The target was a ribosomal subunit interface protein from Chitinophagaceae.

Target sequence: MNLHIESPHKDHMQIPEPLIQKKFEHFDKLYDHIEYCNVVLYKENSDIKNACFIEASMKVPRNTLFSSNRAISFELALDKVVNDLESQLRRYKDKLREVR

Starting antibody Fv, with VH and VL each numbered sequentially: VH: EVQLVQSGAEVKKPGSSVKVSCKASGYTDDNYLISWVRQAPGQGLEWMGEIWFFTGPTYYAQKFQGRVTITADESTSTAYMELSSLRSEDTAVYYCARADEQYGGNIFYWGQGTLVTVSS VL: NFMLTQPHSVSESPGKTVTISCTRSSGSMYKKELQWYQQRPGSAPTTVIYRGDKRLSGVPDRFSGSIDSSSNSASLTISGLKTEDEADYYCQSYDSSSKVYVFGGGTKLTVL

In silico complex, binder last:
Amino acid sequence: MNLHIESPHKDHMQIPEPLIQKKFEHFDKLYDHIEYCNVVLYKENSDIKNACFIEASMKVPRNTLFSSNRAISFELALDKVVNDLESQLRRYKDKLREVR
Amino acid sequence: EVQLVQSGAEVKKPGSSVKVSCKASGYTDDNYLISWVRQAPGQGLEWMGEIWFFTGPTYYAQKFQGRVTITADESTSTAYMELSSLRSEDTAVYYCARADEQYGGNIFYWGQGTLVTVSS
Amino acid sequence: NFMLTQPHSVSESPGKTVTISCTRSSGSMYKKELQWYQQRPGSAPTTVIYRGDKRLSGVPDRFSGSIDSSSNSASLTISGLKTEDEADYYCQSYDSSSKVYVFGGGTKLTVL
């Protein structure tokens, strides 16, 4: 799928884009109709612990799945967001099977 | 524009349950959060829990865990909050609200509120 | 869990400026997770400020929000007070790491 990564405060230098891409490649194996994903990295204040934010959206047919989290590192926040999006995507797929 | 319309006021006896409905109108194809917030007379706002409307995960405030059940019916665009084992302290106005996690958990839309009175 | 503490009431004259504080008891106050709501008697709350300092569309620019990390607090400032500003004001935080919402105790604003 198309993956867009942005950091309004250039905080993405703390986590390589290939790592984000690797984590999100897993979703293509789960569902082949993901249109695009957006990932935003933000750090509130460099002095404050637990302030690495990840916000992500996943566009699927007629729906947008969203997750955000914060942690002491972007890697940990990314893991939480990816796990949440996977759970939502699996439930979205289950709903498609039920409604038909 | 989204509007949230709740079911009418209810009077309940201690020990019973109440189920409040919240019908969303406007654009409802996206997955969104419906949150439930109550306000006892003369008191502040108290978060009870929420549900991702389409995908179904629920989150509950610890205080209400075990007594509250939040559900959604996508076919009617309606969310429900059921509170069991009612006590007089549960007398409150119950609000449904559309929360938006991408805006920091902001609640953009509030229902009109449903008064639940618990008396013997 | 954490608490958000607000003054019980504040008052000020029309045309003046008032500031309502909101202090977080444990953990850091995060601007992106902080909102302010206005509630008039008999009505549902409405958003004034979200993400710490952003006004919701249609909210007058005399309303502003800020965060002071040194005191671990947020402030809602209302300048040019009008009698229609008389309401209860709540801060609210969303903890995205635990998915918990916390409301402050509320502040009654009186405009005299």

All structures and binding effects described here, however plausible, were computed rather than measured.

## Variant 1

VH Thr55→Ser was combined with VL Ser96→Leu. The threonine, in CDR-H2, had rested against target Gln88, while the CDR-L3 serine had grazed target Phe53, Ser68, Asn69 and Arg70. The pair was predicted to be very harmful, and the starting design remained the incumbent. No reliable binding pose emerged, perhaps because leucine crowded the target strand or because the threonine's methyl group was missed.

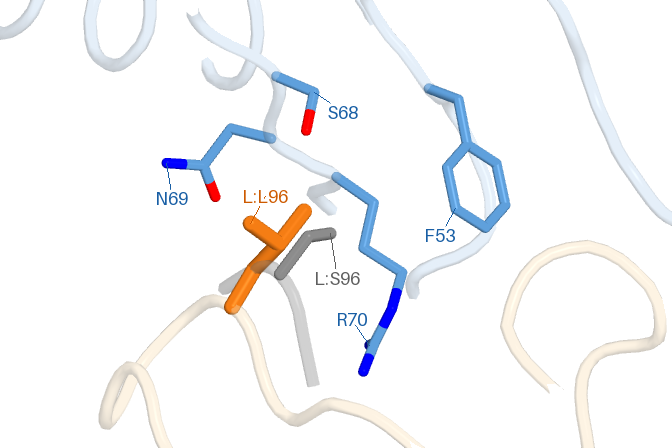
VL Ser96→Leu, with the old side chain gray, the new one orange, and target Phe53, Ser68, Asn69 and Arg70 blue. Only one of the repeated predictions is pictured each time, with dashes for its possible hydrogen bonds; the description keeps to bonds found in a majority of the models.

## Variant 2

VH Asp29→Thr removed a CDR-H1 carboxylate that had lightly touched target Arg62 and Asn63. By the score, the variant was far inferior to the incumbent. It could not be placed with confidence. Negative charge near the arginine may have mattered, but such faint contacts did not explain so large an effect.

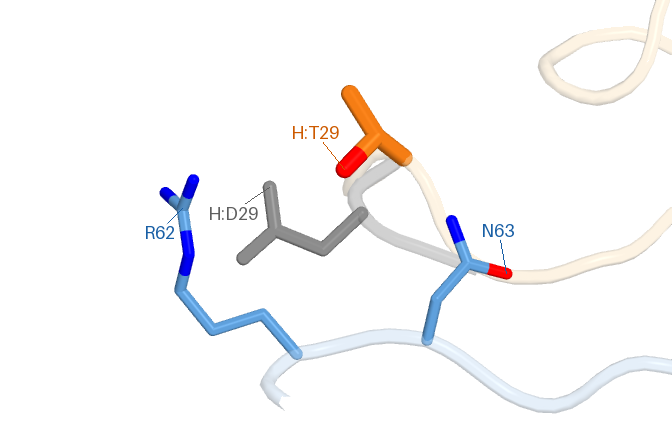
VH Asp29→Thr beside target Arg62 and Asn63.

## Variant 3

CDR-L1 received VL Tyr30→Gly and VL Lys32→Arg. The tyrosine had packed against target Glu44, Ile48, Ala51, Phe53 and Arg70 and hydrogen-bonded to the backbone of Lys49 and Asn50. The lysine had lain against target Tyr42 and formed a salt bridge with Glu55. Together the substitutions were predicted to be severely harmful. The pose became uncertain, and since arginine preserved the charge, loss of the aromatic ring was the likelier cause.

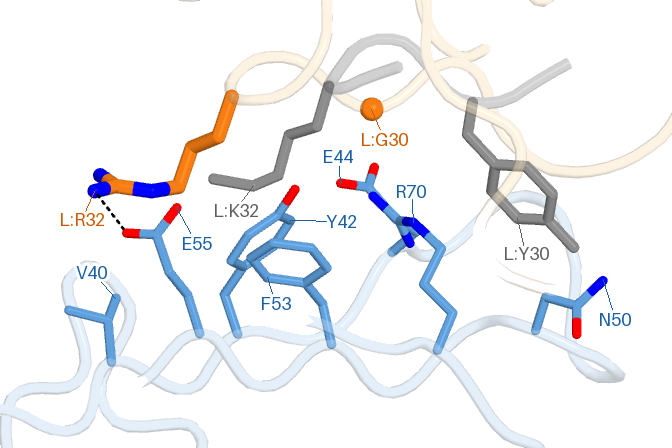
VL Tyr30→Gly and VL Lys32→Arg among target Tyr42, Glu44, Phe53, Glu55 and Arg70.

## Variant 4

VL Ser28→Gly removed a CDR-L1 side chain that had only brushed target Ile48. This variant was superior by the score and became the incumbent. Glycine grazed target Ser46 and Ile48, and VL Ser96 settled against target Asn69, although VH Asn31 lost its hydrogen bond to target Gln88 and VL Lys32 its salt bridge to target Glu55. These contacts did not clearly explain the gain; glycine may have allowed a more comfortable loop conformation.

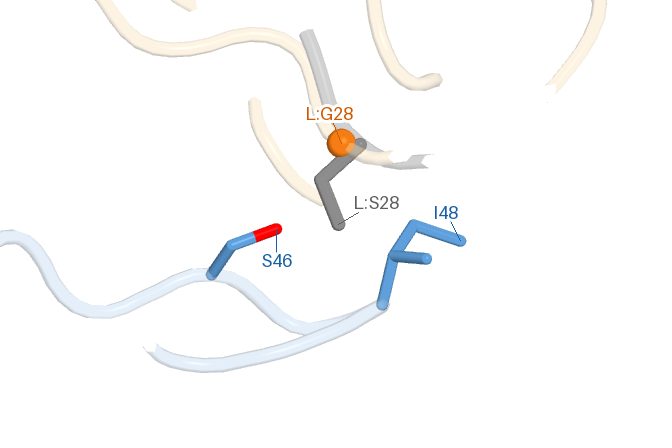
VL Ser28→Gly near target Ser46 and Ile48.

## Variant 5

VL Gly28→Leu placed a branched side chain where glycine had skimmed target Ser46 and Ile48. The substitution was predicted to be strongly harmful, so glycine stayed. No convincing complex formed, suggesting that this position needed either backbone flexibility or clearance from the target loop.

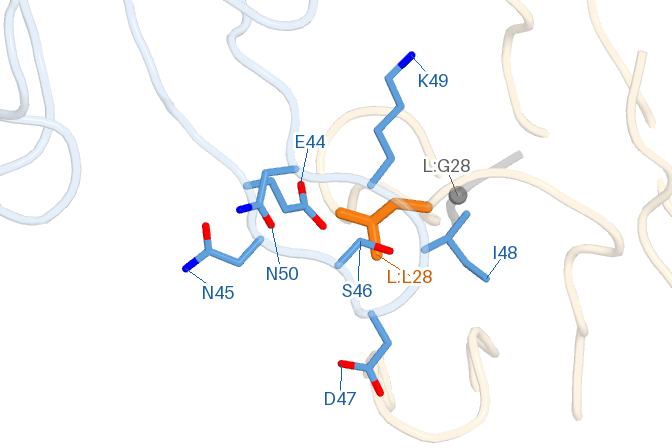
VL Gly28→Leu alongside the target segment from Glu44 to Asn50.

## Variant 6

VH Gly105→Leu accompanied VL Met29→Ile. The CDR-H3 glycine had made no consistent target contact, and the CDR-L1 methionine had just reached target Glu44. Predicted to be helpful, both substitutions passed into the new incumbent. Leucine packed against target Phe66 as VH Gln102 lost that contact, while isoleucine remained peripheral. VL Lys31 also gained packing with target Glu44, and VL Lys32 with target Phe53 and Glu55. Covering Phe66 with a hydrophobic side chain was a plausible benefit, but neither substitution was tested alone.

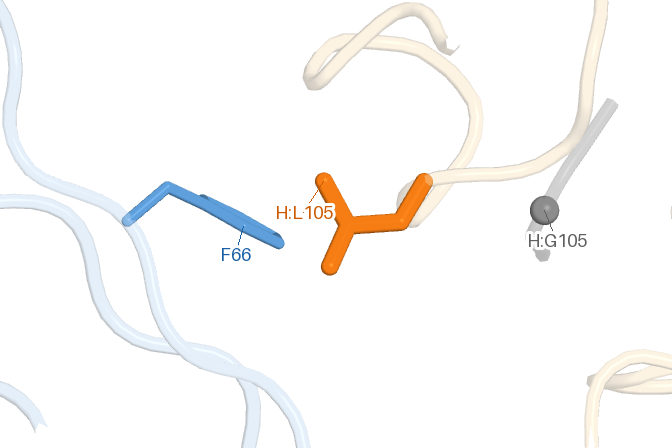
VH Gly105→Leu next to target Phe66.

## Variant 7

VL Tyr30→Arg replaced the residue that contacted target Glu44, Ala51, Phe53 and Arg70 and hydrogen-bonded to the Lys49 backbone. The result was far inferior by the score. No dependable pose was found. Arginine probably could not reproduce the ring's broad packing, and it would have brought positive charge close to target Arg70.

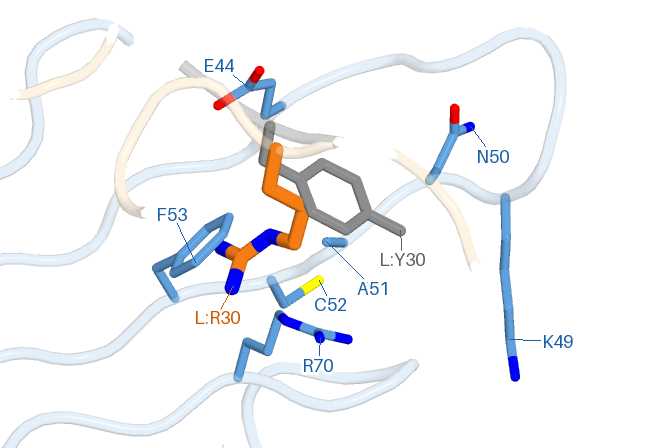
VL Tyr30→Arg amid target Glu44, Lys49, Ala51, Phe53 and Arg70.

## Variant 8

VH Glu101→Pro was paired with VL Lys32→Leu. The CDR-H3 glutamate had leaned on target Phe66. In the incumbent, the lysine lay against target Tyr42, Phe53 and Glu55, made a backbone hydrogen bond to Glu44, and again formed a salt bridge with Glu55. This combination was predicted to be highly harmful. The binding mode was unresolved, which could have reflected the lost charge pair, proline's restriction of CDR-H3, or both.

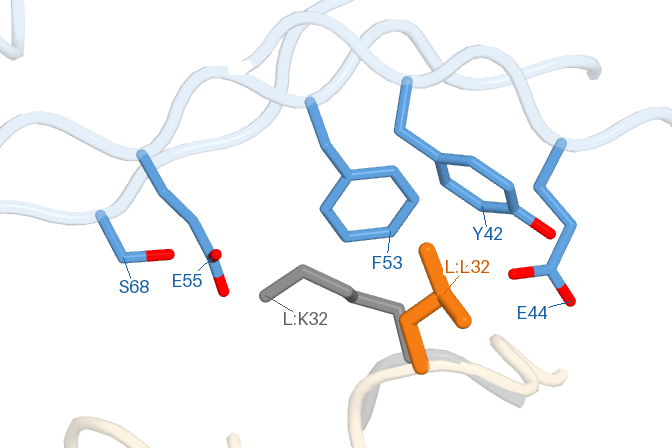
VL Lys32→Leu with target Tyr42, Glu44, Phe53 and Glu55.

## Variant 9

VL Gly28→Trp and VL Arg51→Tyr introduced aromatic rings. The glycine had marginally contacted target Ile48, and the CDR-L2 arginine had formed a salt bridge with target Glu55. Compared with the incumbent, the variant was greatly inferior by the score. It lacked a trustworthy pose. Bulk at VL position 28 was again suspect, although removing a charge partner of Glu55 may also have contributed.

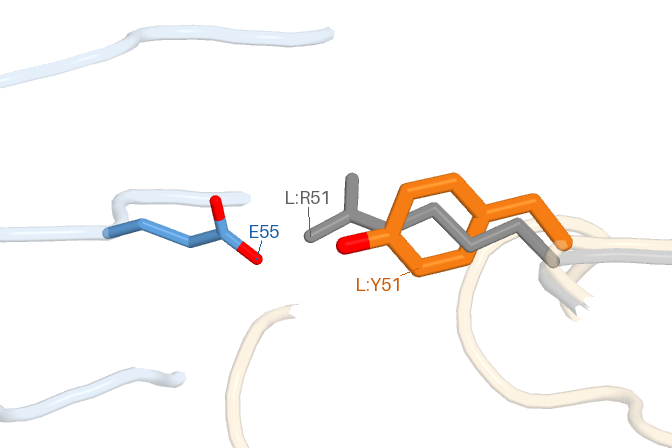
VL Arg51→Tyr opposite target Glu55.

## Variant 10

VH Gly56→Arg and VL Ser96→Asp each added a charge. The CDR-H2 glycine had brushed target Arg91, and the serine had rested on target Asn69. These changes were predicted to be very harmful, and no pose was well supported. The new arginine may have been repelled by Arg91, or the aspartate may have been costly to shield from water; the pairing left this undecided.

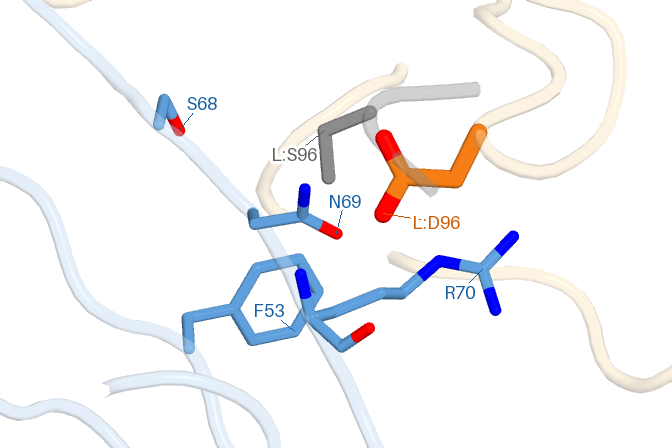
VL Ser96→Asp beside target Phe53, Ser68, Asn69 and Arg70.

## Variant 11

VH Phe54→Leu was made together with VL Lys31→Arg. The CDR-H2 phenylalanine had packed against Tyr92 and Lys95 of the target helix, while the lysine had engaged target Glu44 through packing and a backbone hydrogen bond. The variant was inferior by the score.

Leucine contacted target Asn63 and Tyr92 but no longer Lys95. Arginine kept the backbone bond and exchanged the Glu44 packing for a hydrogen bond to target Tyr42. Elsewhere, VH Asp30 lost its backbone bond to target Arg62, and VL Ser69 replaced VL Ser70 in bonding to target Asp47. Poorer coverage of the helix was one possible cause.

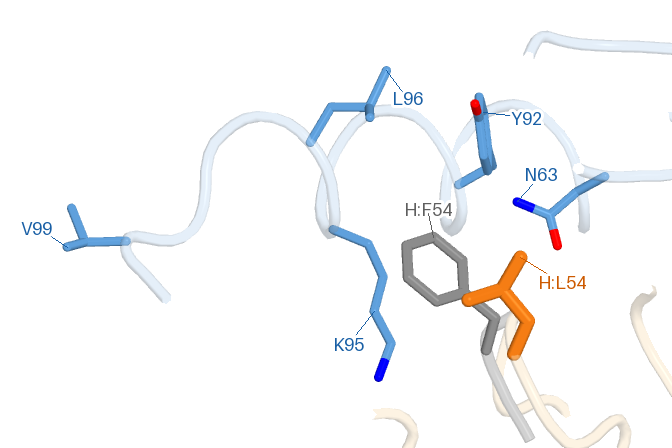
VH Phe54→Leu among target Asn63, Tyr92, Lys95 and Leu96.

## Variant 12

This variant carried VH Asp29→Glu and VH Phe54→Val. The aspartate had by now packed against target Asn63 and hydrogen-bonded to Thr64, and the phenylalanine had covered target Tyr92 and Lys95. The pair was predicted to be harmful.

Glutamate only grazed target Arg62 and Asn63, while valine touched Asn63 and made a backbone hydrogen bond to Lys95. VH Asn31 and VH Trp52 gained contacts with target Gln88, but VH Asp30 lost its backbone bond and salt bridge to target Arg62, and VL Lys99 its bond to the target Ser68 backbone. The longer acid may have fitted poorly, or valine may have been too small to replace the ring.

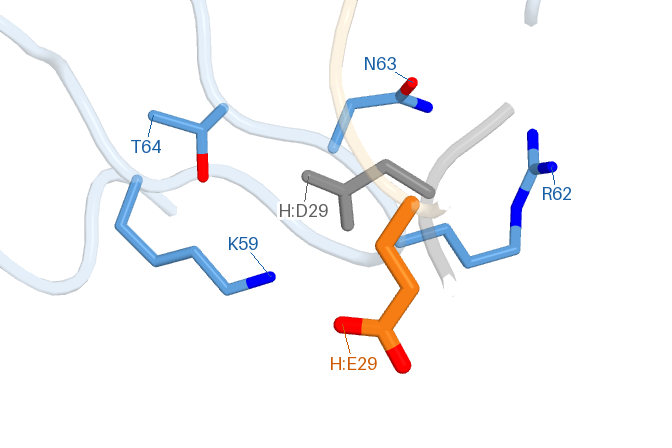
VH Asp29→Glu near target Lys59, Arg62, Asn63 and Thr64.

## Variant 13

VL Lys31→Tyr and VL Lys32→Thr replaced adjacent lysines. Both had made backbone hydrogen bonds to target Glu44; the first also packed against it, and the second spanned target Tyr42 and Phe53 and paired with Glu55. By the score, this design was far inferior. Its placement was uncertain, plausibly because CDR-L1 had lost positive charge facing the target's glutamates.

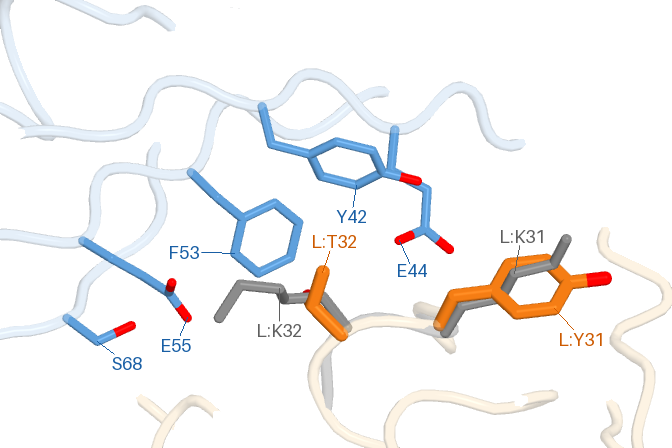
VL Lys31→Tyr and VL Lys32→Thr with target Tyr42, Glu44, Phe53 and Glu55.

## Variant 14

VL Tyr30→Ala truncated the residue lodged among target Glu44, Ala51, Phe53 and Arg70 and bonded to the Lys49 backbone. The truncation was predicted to be severely harmful. Alanine retained packing only with Glu44 and Phe53. Surrounding contacts shifted, with new hydrogen bonds from VL Gly28 to target Arg70 and from VL Ser96 to target Asn69, but these apparently could not replace the tyrosine's packing and hydrogen bond.

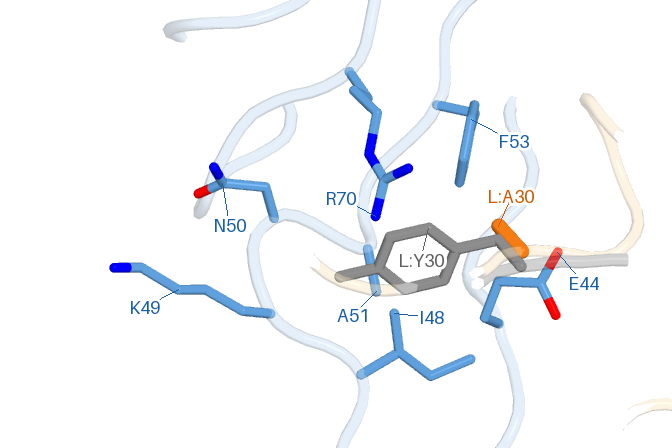
VL Tyr30→Ala amid target Glu44, Lys49, Ala51, Phe53 and Arg70.

## Variant 15

VH Gly104→Pro was combined with VL Lys32→Arg. The CDR-H3 glycine had skimmed target Glu55 and Phe66. The lysine had packed across target Tyr42, Phe53 and Glu55, with a salt bridge to Glu55 and a backbone bond to Glu44. Superior by the score, this variant became the incumbent.

Proline packed against Phe66 and arginine preserved all the lysine's contacts, although VH Glu101 left target Phe66 and VL Lys99 lost its bond to target Ser68. Proline may have stiffened the loop while adding nonpolar contact, but the two contributions were not separated. Arginine's acceptance here further implicated the loss of VL Tyr30 in variant 3.

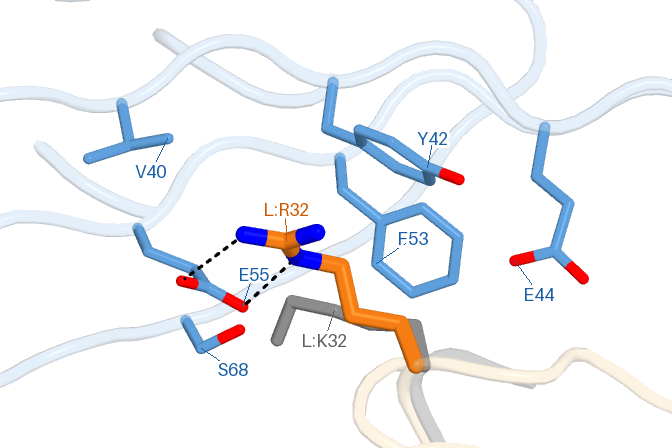
VL Lys32→Arg against target Tyr42, Glu44, Phe53 and Glu55.

## Variant 16

VH Pro104→Phe and VL Arg32→His altered the proline resting on target Phe66 and the arginine paired with target Glu55. The substitutions were predicted to be harmful. Phenylalanine packed against Glu55 instead of Phe66, while histidine kept the arginine's packing and backbone bond but offered Glu55 a hydrogen bond in place of a salt bridge. VL Lys99 regained its bond to target Ser68, whereas VH Asp29 lost links to target Lys59 and the Thr64 backbone. Reduced charge pairing and poorer coverage of Phe66 were both plausible causes.

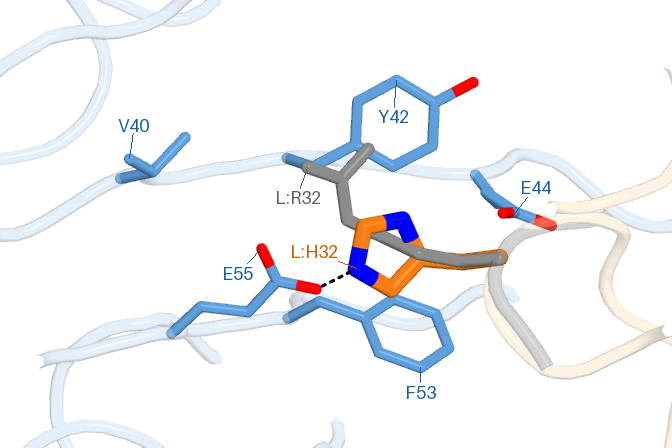
VL Arg32→His beside target Tyr42, Glu44, Phe53 and Glu55.

## Variant 17

VL Arg32→Ile put a branched hydrocarbon in place of the residue engaging target Tyr42, Glu44, Phe53 and Glu55. The variant was far inferior by the score. The Fv adopted a different pose, with isoleucine against target Leu76, suggesting that a long, positive side chain had helped to hold the original orientation.

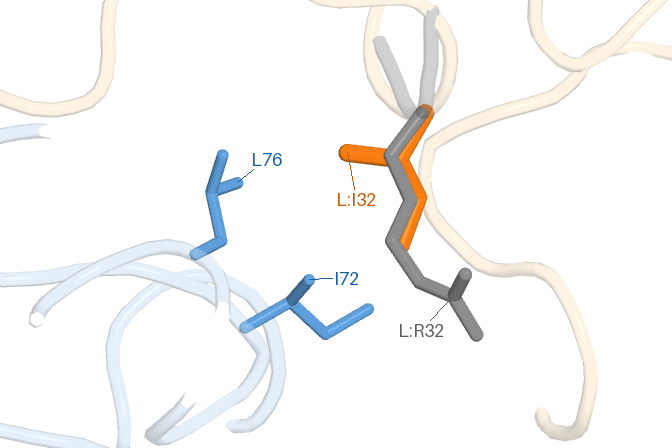
VL Arg32→Ile with target Ile72 and Leu76.

## Final design and target preferences

Variant 15 was the best design overall, far superior to the start by the score and with a confidently predicted interface. It carried VH Gly104→Pro, VH Gly105→Leu, VL Ser28→Gly, VL Met29→Ile and VL Lys32→Arg.

Final sequence: VH: EVQLVQSGAEVKKPGSSVKVSCKASGYTDDNYLISWVRQAPGQGLEWMGEIWFFTGPTYYAQKFQGRVTITADESTSTAYMELSSLRSEDTAVYYCARADEQYPLNIFYWGQGTLVTVSS VL: NFMLTQPHSVSESPGKTVTISCTRSSGGIYKRELQWYQQRPGSAPTTVIYRGDKRLSGVPDRFSGSIDSSSNSASLTISGLKTEDEADYYCQSYDSSSKVYVFGGGTKLTVL

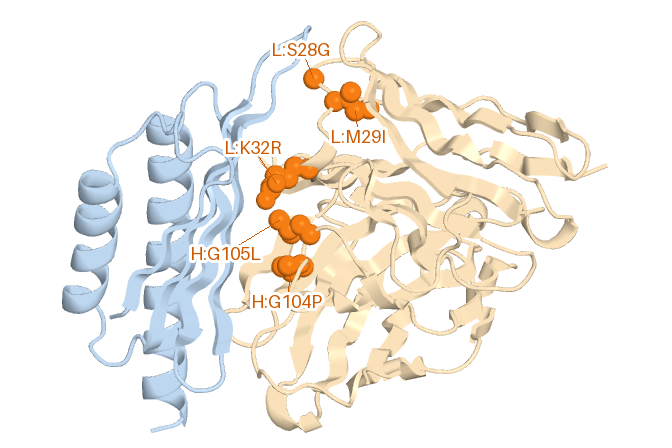
The final complex, with the target pale blue, the binder pale orange, and side chains that differ from the start as orange spheres.

The predictions most clearly favored a CDR-L1 fitted to the target's strands: tyrosine at VL 30 against target Phe53 and its neighbors, arginine or lysine at VL 32 reaching target Glu55, and glycine at VL 28 beside the target loop. Complementary charges surrounded this core, with VL Arg51 paired to target Glu55, VL Glu33 and VL Asp95 to target Arg70, and VL Lys99 to target Asp84.

On evidence largely from paired substitutions, the predictions also favored nonpolar proline and leucine at VH 104 and 105, joining VH Trp52 around target Phe66, and an aromatic ring at VH 54 against target Tyr92 and Lys95. A short acid suited VH 29, near target Lys59 and Thr64.

The predictions argued against replacing VL Tyr30, removing the positive charge at VL 32, adding bulk at VL 28 or exchanging VH Asp29. More tentatively, they disfavored smaller aliphatic residues at VH 54 and larger or charged ones at VH 56 and VL 96.